Nanobody mutations at the surface of a bacterial DUF1330 protein

The target was a bacterial protein containing a DUF1330 domain. Its binding site combined part of a helix, neighbouring strands and a long loop, and the binder was a 126-residue nanobody.

Target sequence: MSKIYQVVTYLEINDDAALARYAELAGPAISAAGGRFISRGLPVGTQELGQITRTVIIEWDDLDTAKQGFSSPAYKKALSLLGNSAKRDIRYLEAIGHA

Starting nanobody: EVQLVESGGGLVQAGGSLRLFCAASGFILEYYLMAWLRQAPGKRREWVADIVTENTANYADSVKDRFTISRDNAKNTVSLQMNSLKPEDTAIYFCARMAFGVAYNDPDLNVRYAYWGQGTQVTVSS

This is the structural model for those sequences.
Amino acid sequence: MSKIYQVVTYLEINDDAALARYAELAGPAISAAGGRFISRGLPVGTQELGQITRTVIIEWDDLDTAKQGFSSPAYKKALSLLGNSAKRDIRYLEAIGHA
Amino acid sequence: EVQLVESGGGLVQAGGSLRLFCAASGFILEYYLMAWLRQAPGKRREWVADIVTENTANYADSVKDRFTISRDNAKNTVSLQMNSLKPEDTAIYFCARMAFGVAYNDPDLNVRYAYWGQGTQVTVSS
């Protein structure tokens, strides 16, 4: 089965403190559900329309595992802290070379 | 409220050193690219340096190898170590935070940086 890469880019941050509280709970919830953080932070380089905004890459075994993780009680608790504190573009891609 | 307060400026002899500090409040520093800009008398504001992560920084050619930008995300501070100062470095120095929705290399600094402080004066005598 193909690994899945979840790519999260932040388009707006409206409440940094709320985002930080979300992140404190979301990280462990994602890891417990089987998500593996590949990279997280500001891009160290950009080209063309690229912007230096918080970006996260998470690896999952498959899309169903990711969906179950987002439905977990632990993640839902984290999500309640996020509220409207940020706008995010979240995309899921299949890995190349199904190893 | 986003606030940026610069300090550490002053009068220094050519060849000397100064360290500038920027105290940030109202936001989490780690989430943003931070920069130092400067404006010399009668000149347009120019970009001096920026810092993306503690390990990734960029410098204008005129200050490369003389200036070092750093950040302390835990203390919400950015600093600029300025060595081998020249009279040409005389300017008001501003700490700035990059705006969302703008390309990194946008030539209009007022578009690129949405927030900056009141500045701190650096005067280098010959």
């Amino acid at each position: 089965m193909s690994k899945i890469y979840q790519v999260v880019t932040y388009l707006e941050i409206n409440d940094d403190a709320a985002l930080a509280r979300y992140a404190e709970l979301a990280g462990p919830a994602i890891s417990a559900a089987g998500g593996r953080f590949i990279s997280r932070g500001l891009p160290v380089g950009t080209q063309e329309l690229g912007q230096i905004t918080r970006t996260v890459i998470i690896e999952w075994d498959d899309l169903d595992t990711a969906k179950q993780g987002f439905s977990s009680p632990a993640y839902k608790k984290a999500l309640s802290l996020l509220g409207n504190s940020a706008k995010r573009d979240i995309r899921y891609l299949e890995a190349i070379g199904h190893a | 409220e986003v606030q940026l307060v610069e300090s550490g400026g002053g009068l220094v002899q050519a060849g000397g050193s100064l360290r500038l500090f920027c105290a940030a409040s109202g936001f989490i520093l780690e989430y943003y690219l931070m920069a130092w800009l400067r404006q010399a008398p009668g000149k347009r504001r120019e970009w001096v340096a920026d810092i993306v992560t503690e390990n990734t920084a960029n410098y204008a050619d005129s200050v490369k190898d003389r200036f070092t930008i750093s950040r302390d995300n835990a203390k919400n501070t950015v600093s600029l170590q300025m060595n081998s100062l020249k009279p040409e470095d005389t300017a008001i120095y501003f700490c700035a935070r990059m705006a969302f929705g703008v390309a990194y290399n946008d030539p209009d600094l007022n578009v690129r940086y949405a927030y900056w402080g009141q500045g701190t004066q650096v005067t280098v005598s010959s």

All structures, and all judgments of whether binding rose, fell or held steady, were computed rather than measured. Residues are numbered sequentially along each chain, without an antibody numbering scheme.

At the start, the nanobody's first binding loop, CDR1, lay against the target helix around Asp16. CDR2 met the hydrophobic Leu42 and Val44 of the target's long loop, while CDR3 reached both that loop's later part and the strand from Leu11 to Ile13. Each round mutated the best nanobody so far, called the parent.

1. The first round changed Phe27 to Arg in CDR1 and Val52 to Tyr in CDR2. Phe27 had only grazed target Asp16, while Val52 had rested on target Leu42. The pair was expected to reduce affinity sharply and was dropped. No reliable binding pose emerged. A tyrosine may have been too bulky for the valine's place, but the new charge at position 27 could also have been responsible.

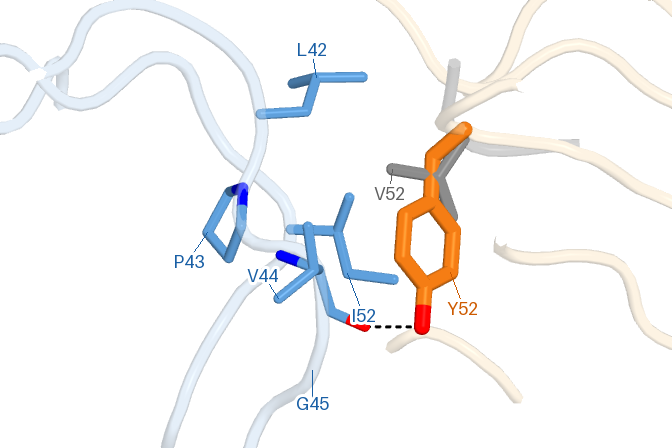
Val52 to Tyr is shown with the old side chain in gray, the new one in orange, and target Leu42, Pro43, Val44, Gly45 and Ile52 in blue. Here and below, any dashes link polar atoms that lie close in one sampled model; the text goes by what most predictions agree on, which may be fewer bonds.

2. Ala103 to Ser added a hydroxyl to a CDR3 residue that had brushed target Glu48 and Gly50. Affinity was expected to stay about the same, so the parent was kept. The serine found no steady partner. Contacts shifted elsewhere: binder Phe27 and Arg97 engaged target Asp16, the latter through a salt bridge, while binder Ile28 traded Asp16 for target Ala20 and binder Tyr31 left target Ile13. These gains and losses may have cancelled out.

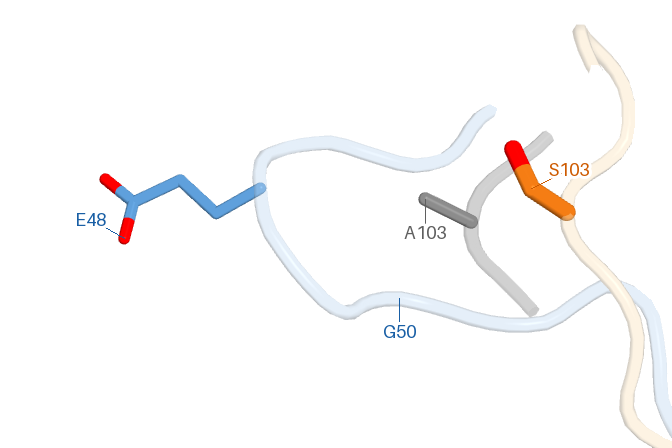
Ala103 to Ser is shown beside target Glu48 and Gly50.

3. Tyr31 to Asn and Tyr32 to Phe in CDR1 came with Met98 to Glu in CDR3. Tyr31 had lain against target Ile13, Leu19 and Arg54, Tyr32 had touched and hydrogen-bonded to target Asp16, and Met98 had skimmed target Ile52. A large reduction in affinity was expected, and the parent stayed. The variant could not be placed with confidence. Losing a broad ring, removing a hydrogen-bonding hydroxyl and putting a charge near a hydrophobic residue were all plausible causes.

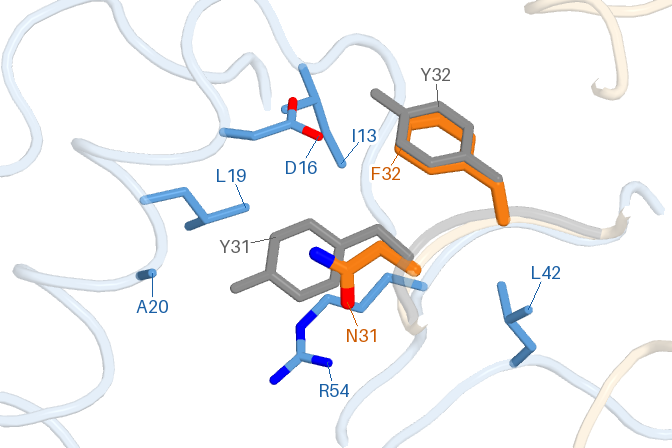
Tyr31 to Asn and Tyr32 to Phe are laid onto the parent's pose, with target Ile13, Asp16, Leu19, Ala20, Leu42 and Arg54.

4. This round combined Ile28 to Thr in CDR1 with Phe100 to Pro and Val102 to Arg in CDR3. Ile28 had held target Asp16 through packing and a backbone hydrogen bond. Phe100 had covered target Leu11, Glu12, Ile13 and Thr53, and Val102 had just reached target Gln51. The set was expected to reduce affinity greatly and was discarded. Its pose was uncertain. Proline was a natural suspect, since it offers far less surface than phenylalanine and constrains the backbone, but it was not tested alone.

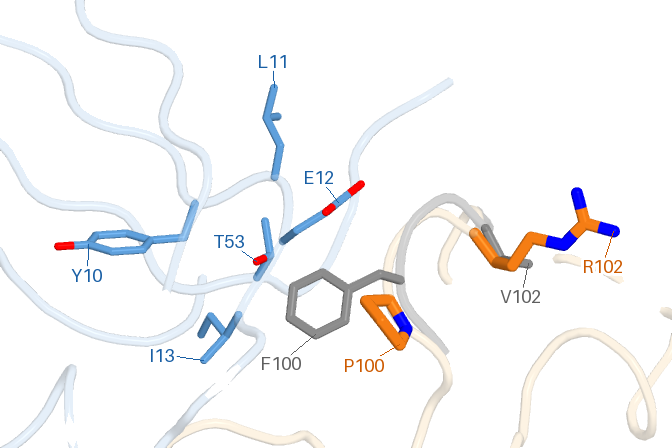
Phe100 to Pro and Val102 to Arg appear with target Tyr10, Leu11, Glu12, Ile13 and Thr53.

5. Glu54 to Arg reversed the charge of a CDR2 residue that had no lasting contact with the target. The mutation was expected to enhance affinity, and the variant became the parent. The arginine made no steady contact either. In CDR3, however, Ala103 now met target Leu49, and Tyr104 gained packing against target Thr46 and a backbone-to-backbone hydrogen bond with target Gly50. The effect was presumably indirect, as the contacts did not show how one change led to the others.

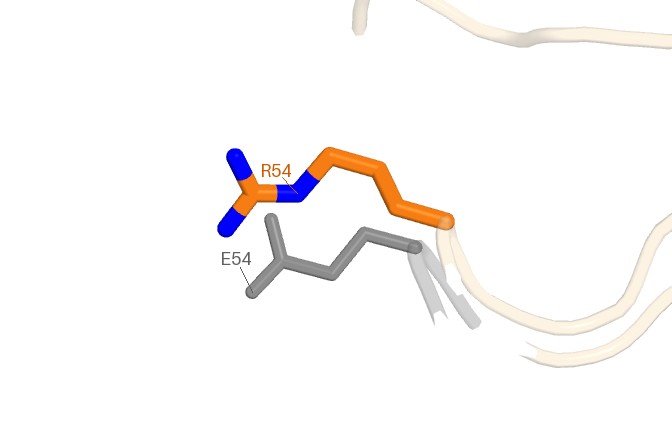
Binder Glu54 to Arg is shown, with no target residue near enough to draw.

6. Phe27 to Ile, Thr56 to Tyr and Ala103 to Pro altered one residue in each binding loop. Phe27 had lightly touched target Asp16, Thr56 had sat against target Val44, and Ala103 against target Leu49. Together they were expected to enhance affinity, and all three were carried forward. Each new residue kept its predecessor's partner. Tyrosine may have covered Val44 more fully, and proline may have steadied CDR3, but no single mutation could be credited.

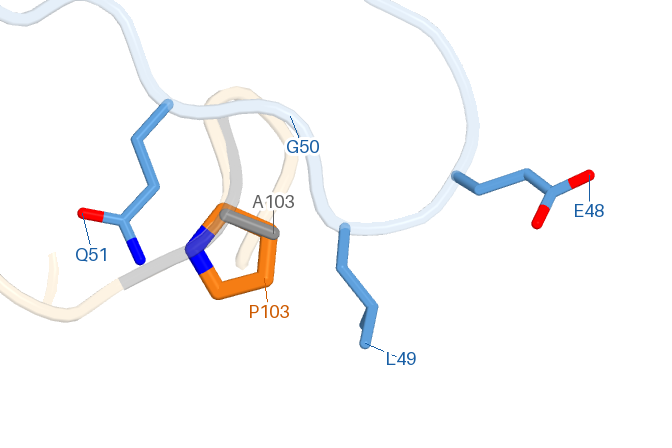
Ala103 to Pro is shown alongside target Glu48, Leu49, Gly50 and Gln51.

7. Tyr31 to Gln was paired with Tyr32 to Phe. In this parent, Tyr31 had contacted target Ile13, Asp16, Leu19 and Arg54, and Tyr32 still had its hydrogen bond to Asp16. The expected result was a steep reduction in affinity, so neither was kept. As in round 3, no dependable pose was found. A longer amide at position 31 did not rescue the combination, suggesting that the ring there, the hydroxyl at position 32, or both mattered.

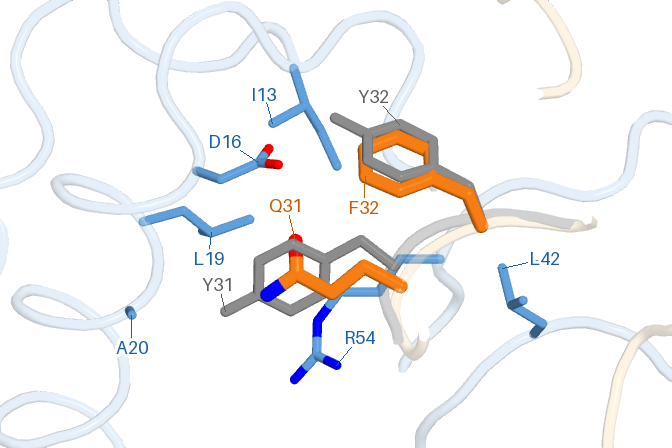
Tyr31 to Gln and Tyr32 to Phe appear among target Ile13, Asp16, Leu19, Ala20, Leu42 and Arg54.

8. Next came Tyr32 to Gly, Leu33 to Ile and Val52 to Tyr. Tyr32 had bonded to target Asp16, Leu33 had leaned on target Ile52, and binder Val52 had nestled against target Leu42, Val44 and Ile52. These mutations were expected to reduce affinity severely, leaving the parent in place. The complex had no trustworthy arrangement. Two earlier suspects recurred here, loss of the Tyr32 hydroxyl and extra bulk at binder position 52, and either might have sufficed.

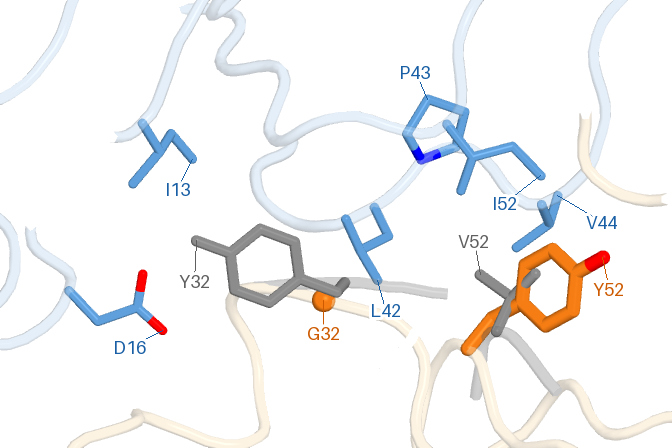
Val52 to Tyr and Tyr32 to Gly are shown with target Ile13, Asp16, Leu42, Pro43, Val44 and Ile52.

9. Asn110 to Asp placed a negative charge at a CDR3 position with no regular target partner. It was expected to leave affinity essentially unchanged and was not adopted. The aspartate also stayed out of contact, which probably explained why its charge mattered so little.

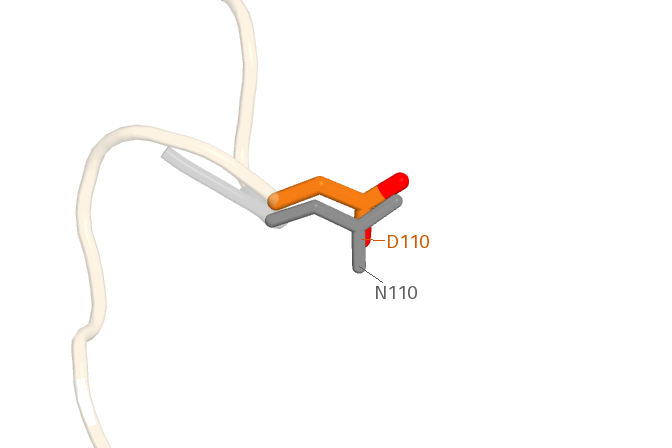
Asn110 to Asp is shown, with no target residue within drawing range.

10. Leu33 to Tyr was combined with Val102 to His and Tyr104 to Asn. Leu33 and Tyr104 had both pressed on target Ile52, Tyr104 had shared a backbone hydrogen bond with target Gly50, and Val102 had grazed target Gln51. The combination was expected to reduce affinity and was set aside. Tyr33 and Asn104 still met Ile52, and His102 remained marginal. However, the Gly50 bond disappeared and binder Pro103 lost target Leu49. The Tyr104 ring may have helped position this stretch of backbone, though the other mutations could also have displaced it.

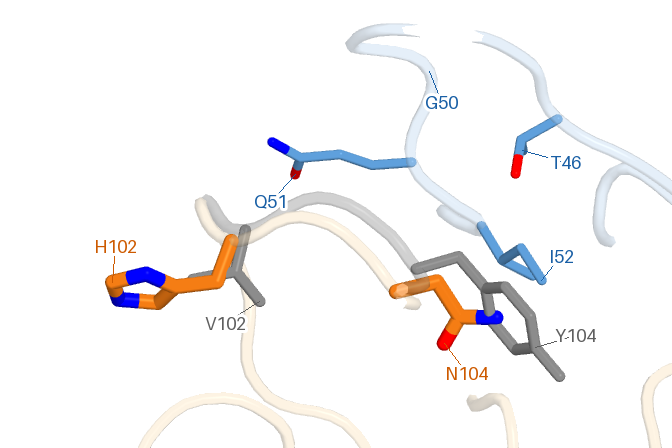
Tyr104 to Asn and Val102 to His appear beside target Thr46, Gly50, Gln51 and Ile52.

11. Asp106 to Leu exchanged a charged CDR3 side chain, which had no stable target contact, for a hydrophobic one. No appreciable change in affinity was expected, and the parent was retained. Leucine found no partner either, so its nonpolar surface presumably had nothing on the target to cover.

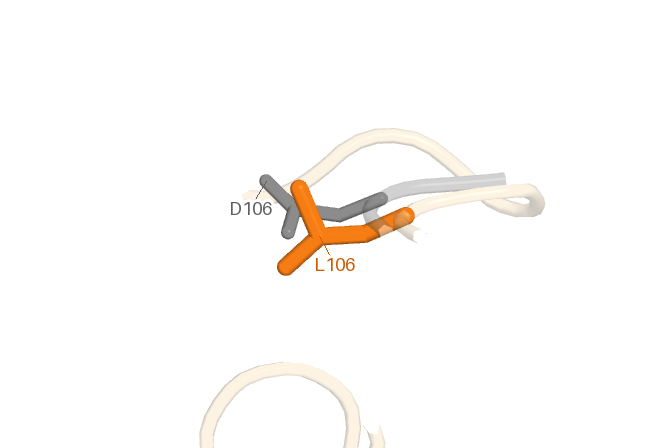
Asp106 to Leu is shown, with the target too distant to draw.

12. This round made two mutations, Thr53 to Tyr in CDR2 and Gly101 to Gln in CDR3. Binder Thr53 had scarcely reached target Val44, and Gly101 had used its backbone to hydrogen-bond with target Gln51. The pair was expected to enhance affinity and became part of the parent. Tyr53 lay against target Leu42 and Val44 and hydrogen-bonded to the Leu42 backbone. Gln101 kept the Gln51 bond and added hydrogen bonds to target Glu12 and the backbone of target Leu11. The longer side chains appeared to reach unused partners, outweighing the lost contact between binder Val52 and target Ile52.

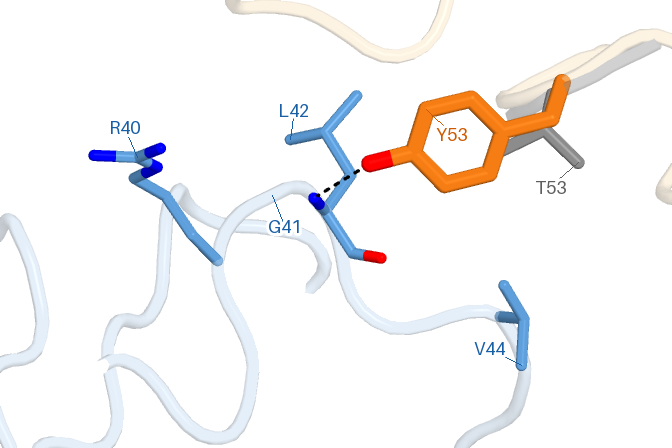
Binder Thr53 to Tyr is shown with target Arg40, Gly41, Leu42 and Val44.

13. Ile27 to Leu accompanied Tyr56 to Asn. Ile27 had been at the fringe of target Asp16, while Tyr56 had rested on target Val44. A reduction in affinity was expected, and both were dropped. The replacements kept those same contacts, but binder Tyr31 lost target Ile13 and binder Val52 lost Val44. A small polar amide probably suited the hydrophobic Val44 less well than a ring did, although Leu27 may have contributed.

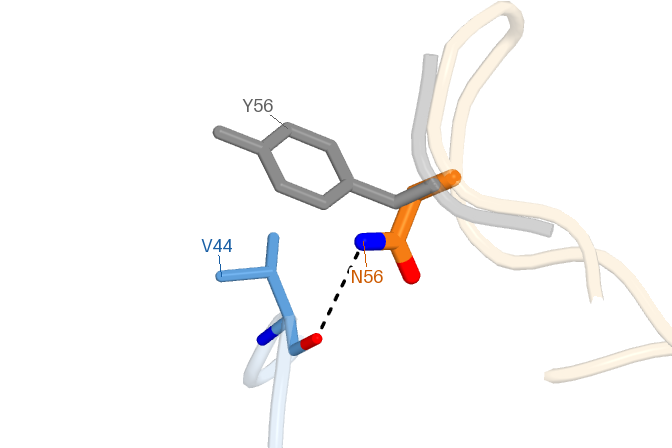
Tyr56 to Asn is shown next to target Val44.

14. Ile28 to Asn was tested alone. The isoleucine had packed against target Asp16 and bonded to it through the binder backbone. This mutation was expected to reduce affinity, so isoleucine stayed. Asparagine preserved both interactions, and the contacts therefore did not explain the difference. Isoleucine may simply have supported the shape of CDR1 better.

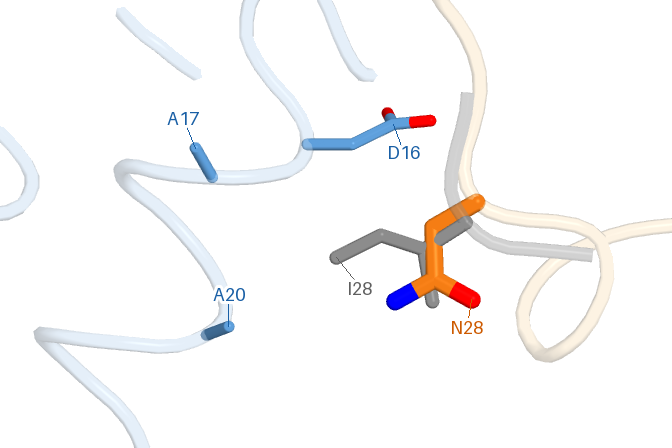
Ile28 to Asn appears with target Asp16, Ala17 and Ala20.

15. Tyr53 to Val changed the CDR2 residue that had spanned target Leu42 and Val44 and hydrogen-bonded to the Leu42 backbone. On its own, it was expected to reduce affinity sharply, and the parent was kept. Valine only brushed Val44, and binder Gln101 also lost its bond to the backbone of target Leu11. This isolated the importance of Tyr53, whose reach and hydroxyl likely secured its own patch and helped seat CDR3 as well.

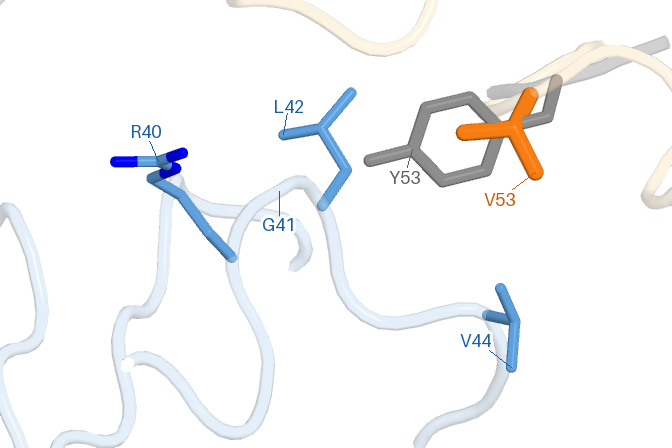
Tyr53 to Val is shown beside target Arg40, Gly41, Leu42 and Val44.

16. Tyr31 to Thr came with Tyr53 to Ile. Tyr31 had contacted target Ile13, Asp16, Leu19 and Arg54 and, in this parent, hydrogen-bonded to the backbone of target Ala20. Tyr53 had engaged target Leu42 and Val44. Greatly reduced affinity was expected, and the variant was discarded. Thr31 made only glancing contact with target Ile13, Asp16 and Leu42. Ile53 held Val44 alone, and binder Val52 lost that residue. Both shorter side chains seemed unable to span the surfaces the tyrosines had covered.

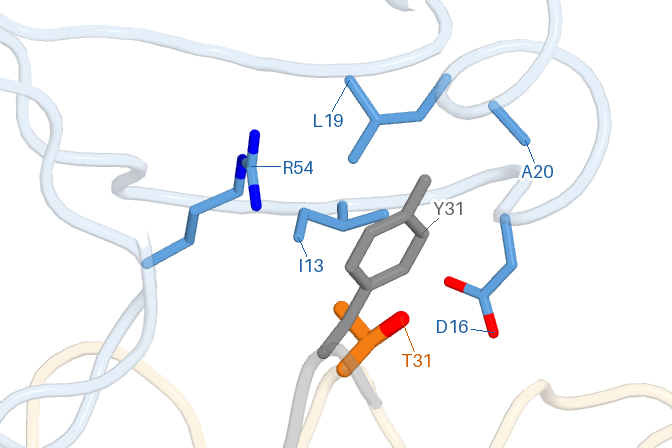
Tyr31 to Thr appears among target Ile13, Asp16, Leu19, Ala20 and Arg54.

17. Gln101 to Ile and Val102 to Asn altered neighbours in CDR3. Gln101 had hydrogen-bonded to target Leu11, Glu12 and Gln51, while Val102 had skimmed Gln51. The pair was expected to reduce affinity strongly and was not kept. Ile101 merely packed against Gln51, to which Asn102 now made a backbone hydrogen bond. Binder Phe100 gained target Tyr10, but binder Val52, Pro103 and Tyr104 lost target Val44, Leu49 and Thr46, respectively. The likeliest cause was that isoleucine's side chain cannot form hydrogen bonds, though Asn102 could not be ruled out.

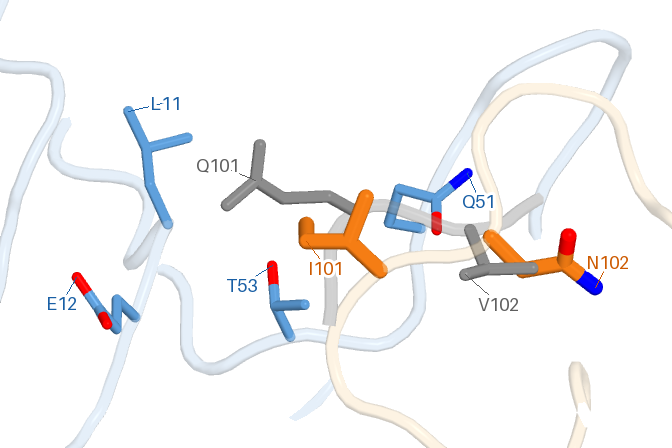
Gln101 to Ile and Val102 to Asn are shown with target Leu11, Glu12, Gln51 and Thr53.

18. Glu30 to Trp in CDR1 was joined by Tyr53 to Ile. Glu30 had just reached target Leu42, and Tyr53 had held target Leu42 and Val44. The two were expected to reduce affinity, and the parent stood. Despite its size, Trp30 still only grazed Leu42. Ile53 again kept Val44 without Leu42, and binder Val52 lost Val44. The setback was smaller than with valine in round 15, perhaps because isoleucine packed better on Val44, though tryptophan's share was unknown.

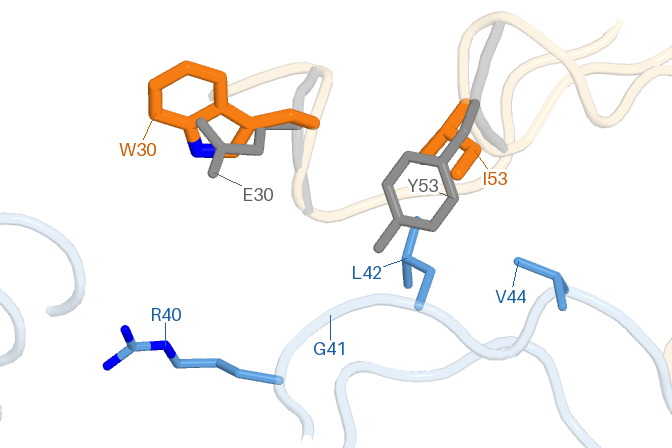
Tyr53 to Ile and Glu30 to Trp appear with target Arg40, Gly41, Leu42 and Val44.

19. Leu33 to Tyr was paired with Val52 to Tyr. Leu33 had lain against target Ile52, and binder Val52 against target Leu42 and Val44. A large reduction in affinity was expected, so the parent remained. No convincing pose was obtained. Tyr33 had allowed a pose in round 10, whereas every variant carrying Tyr52 lacked one. That pointed to crowding at binder position 52, although the mutation was never made alone.

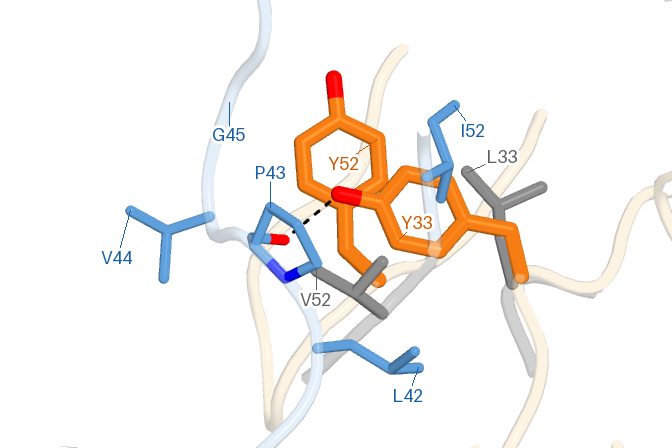
Val52 to Tyr and Leu33 to Tyr are shown with target Leu42, Pro43, Val44, Gly45 and Ile52.

The best design overall was the parent formed in round 12. It carried Glu54 to Arg from round 5; Phe27 to Ile, Thr56 to Tyr and Ala103 to Pro from round 6; and Thr53 to Tyr and Gly101 to Gln from round 12. Together these were expected to enhance affinity greatly over the start, and the interface was predicted with confidence.

Final nanobody: EVQLVESGGGLVQAGGSLRLFCAASGIILEYYLMAWLRQAPGKRREWVADIVYRNYANYADSVKDRFTISRDNAKNTVSLQMNSLKPEDTAIYFCARMAFQVPYNDPDLNVRYAYWGQGTQVTVSS

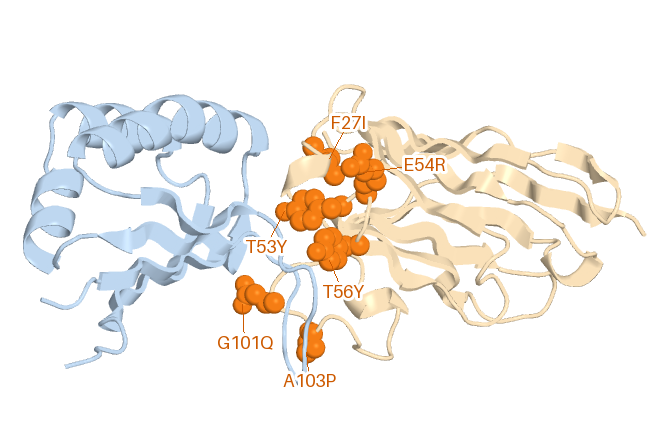
The whole final complex shows the target in pale blue and the binder in pale orange, with side chains that differ from the start as orange spheres.

Against this target, the predictions favored a binder that used all three loops. In CDR1, they favored tyrosines at positions 31 and 32, one spreading across target Ile13, Leu19 and Arg54 and the other hydrogen-bonding to target Asp16. Hydrophobic binder Ile28 and Leu33 flanked them. In CDR2, target Leu42 and Val44 were best served by a compact Val52 and tyrosines at positions 53 and 56, with the clearest evidence for Tyr53. Arginine was preferred to glutamate at binder position 54 despite making no steady contact.

In CDR3, the favored arrangement placed aromatic Phe100 and hydrogen-bonding Gln101 against the target strand, with Pro103 and Tyr104 along the target's long loop, although the support for these came from combined mutations. The predictions argued against shrinking the interface aromatics, putting a bulky ring at binder position 52 or making position 101 nonpolar. The mutations tried at binder positions 106 and 110, away from the interface, offered no predicted gain.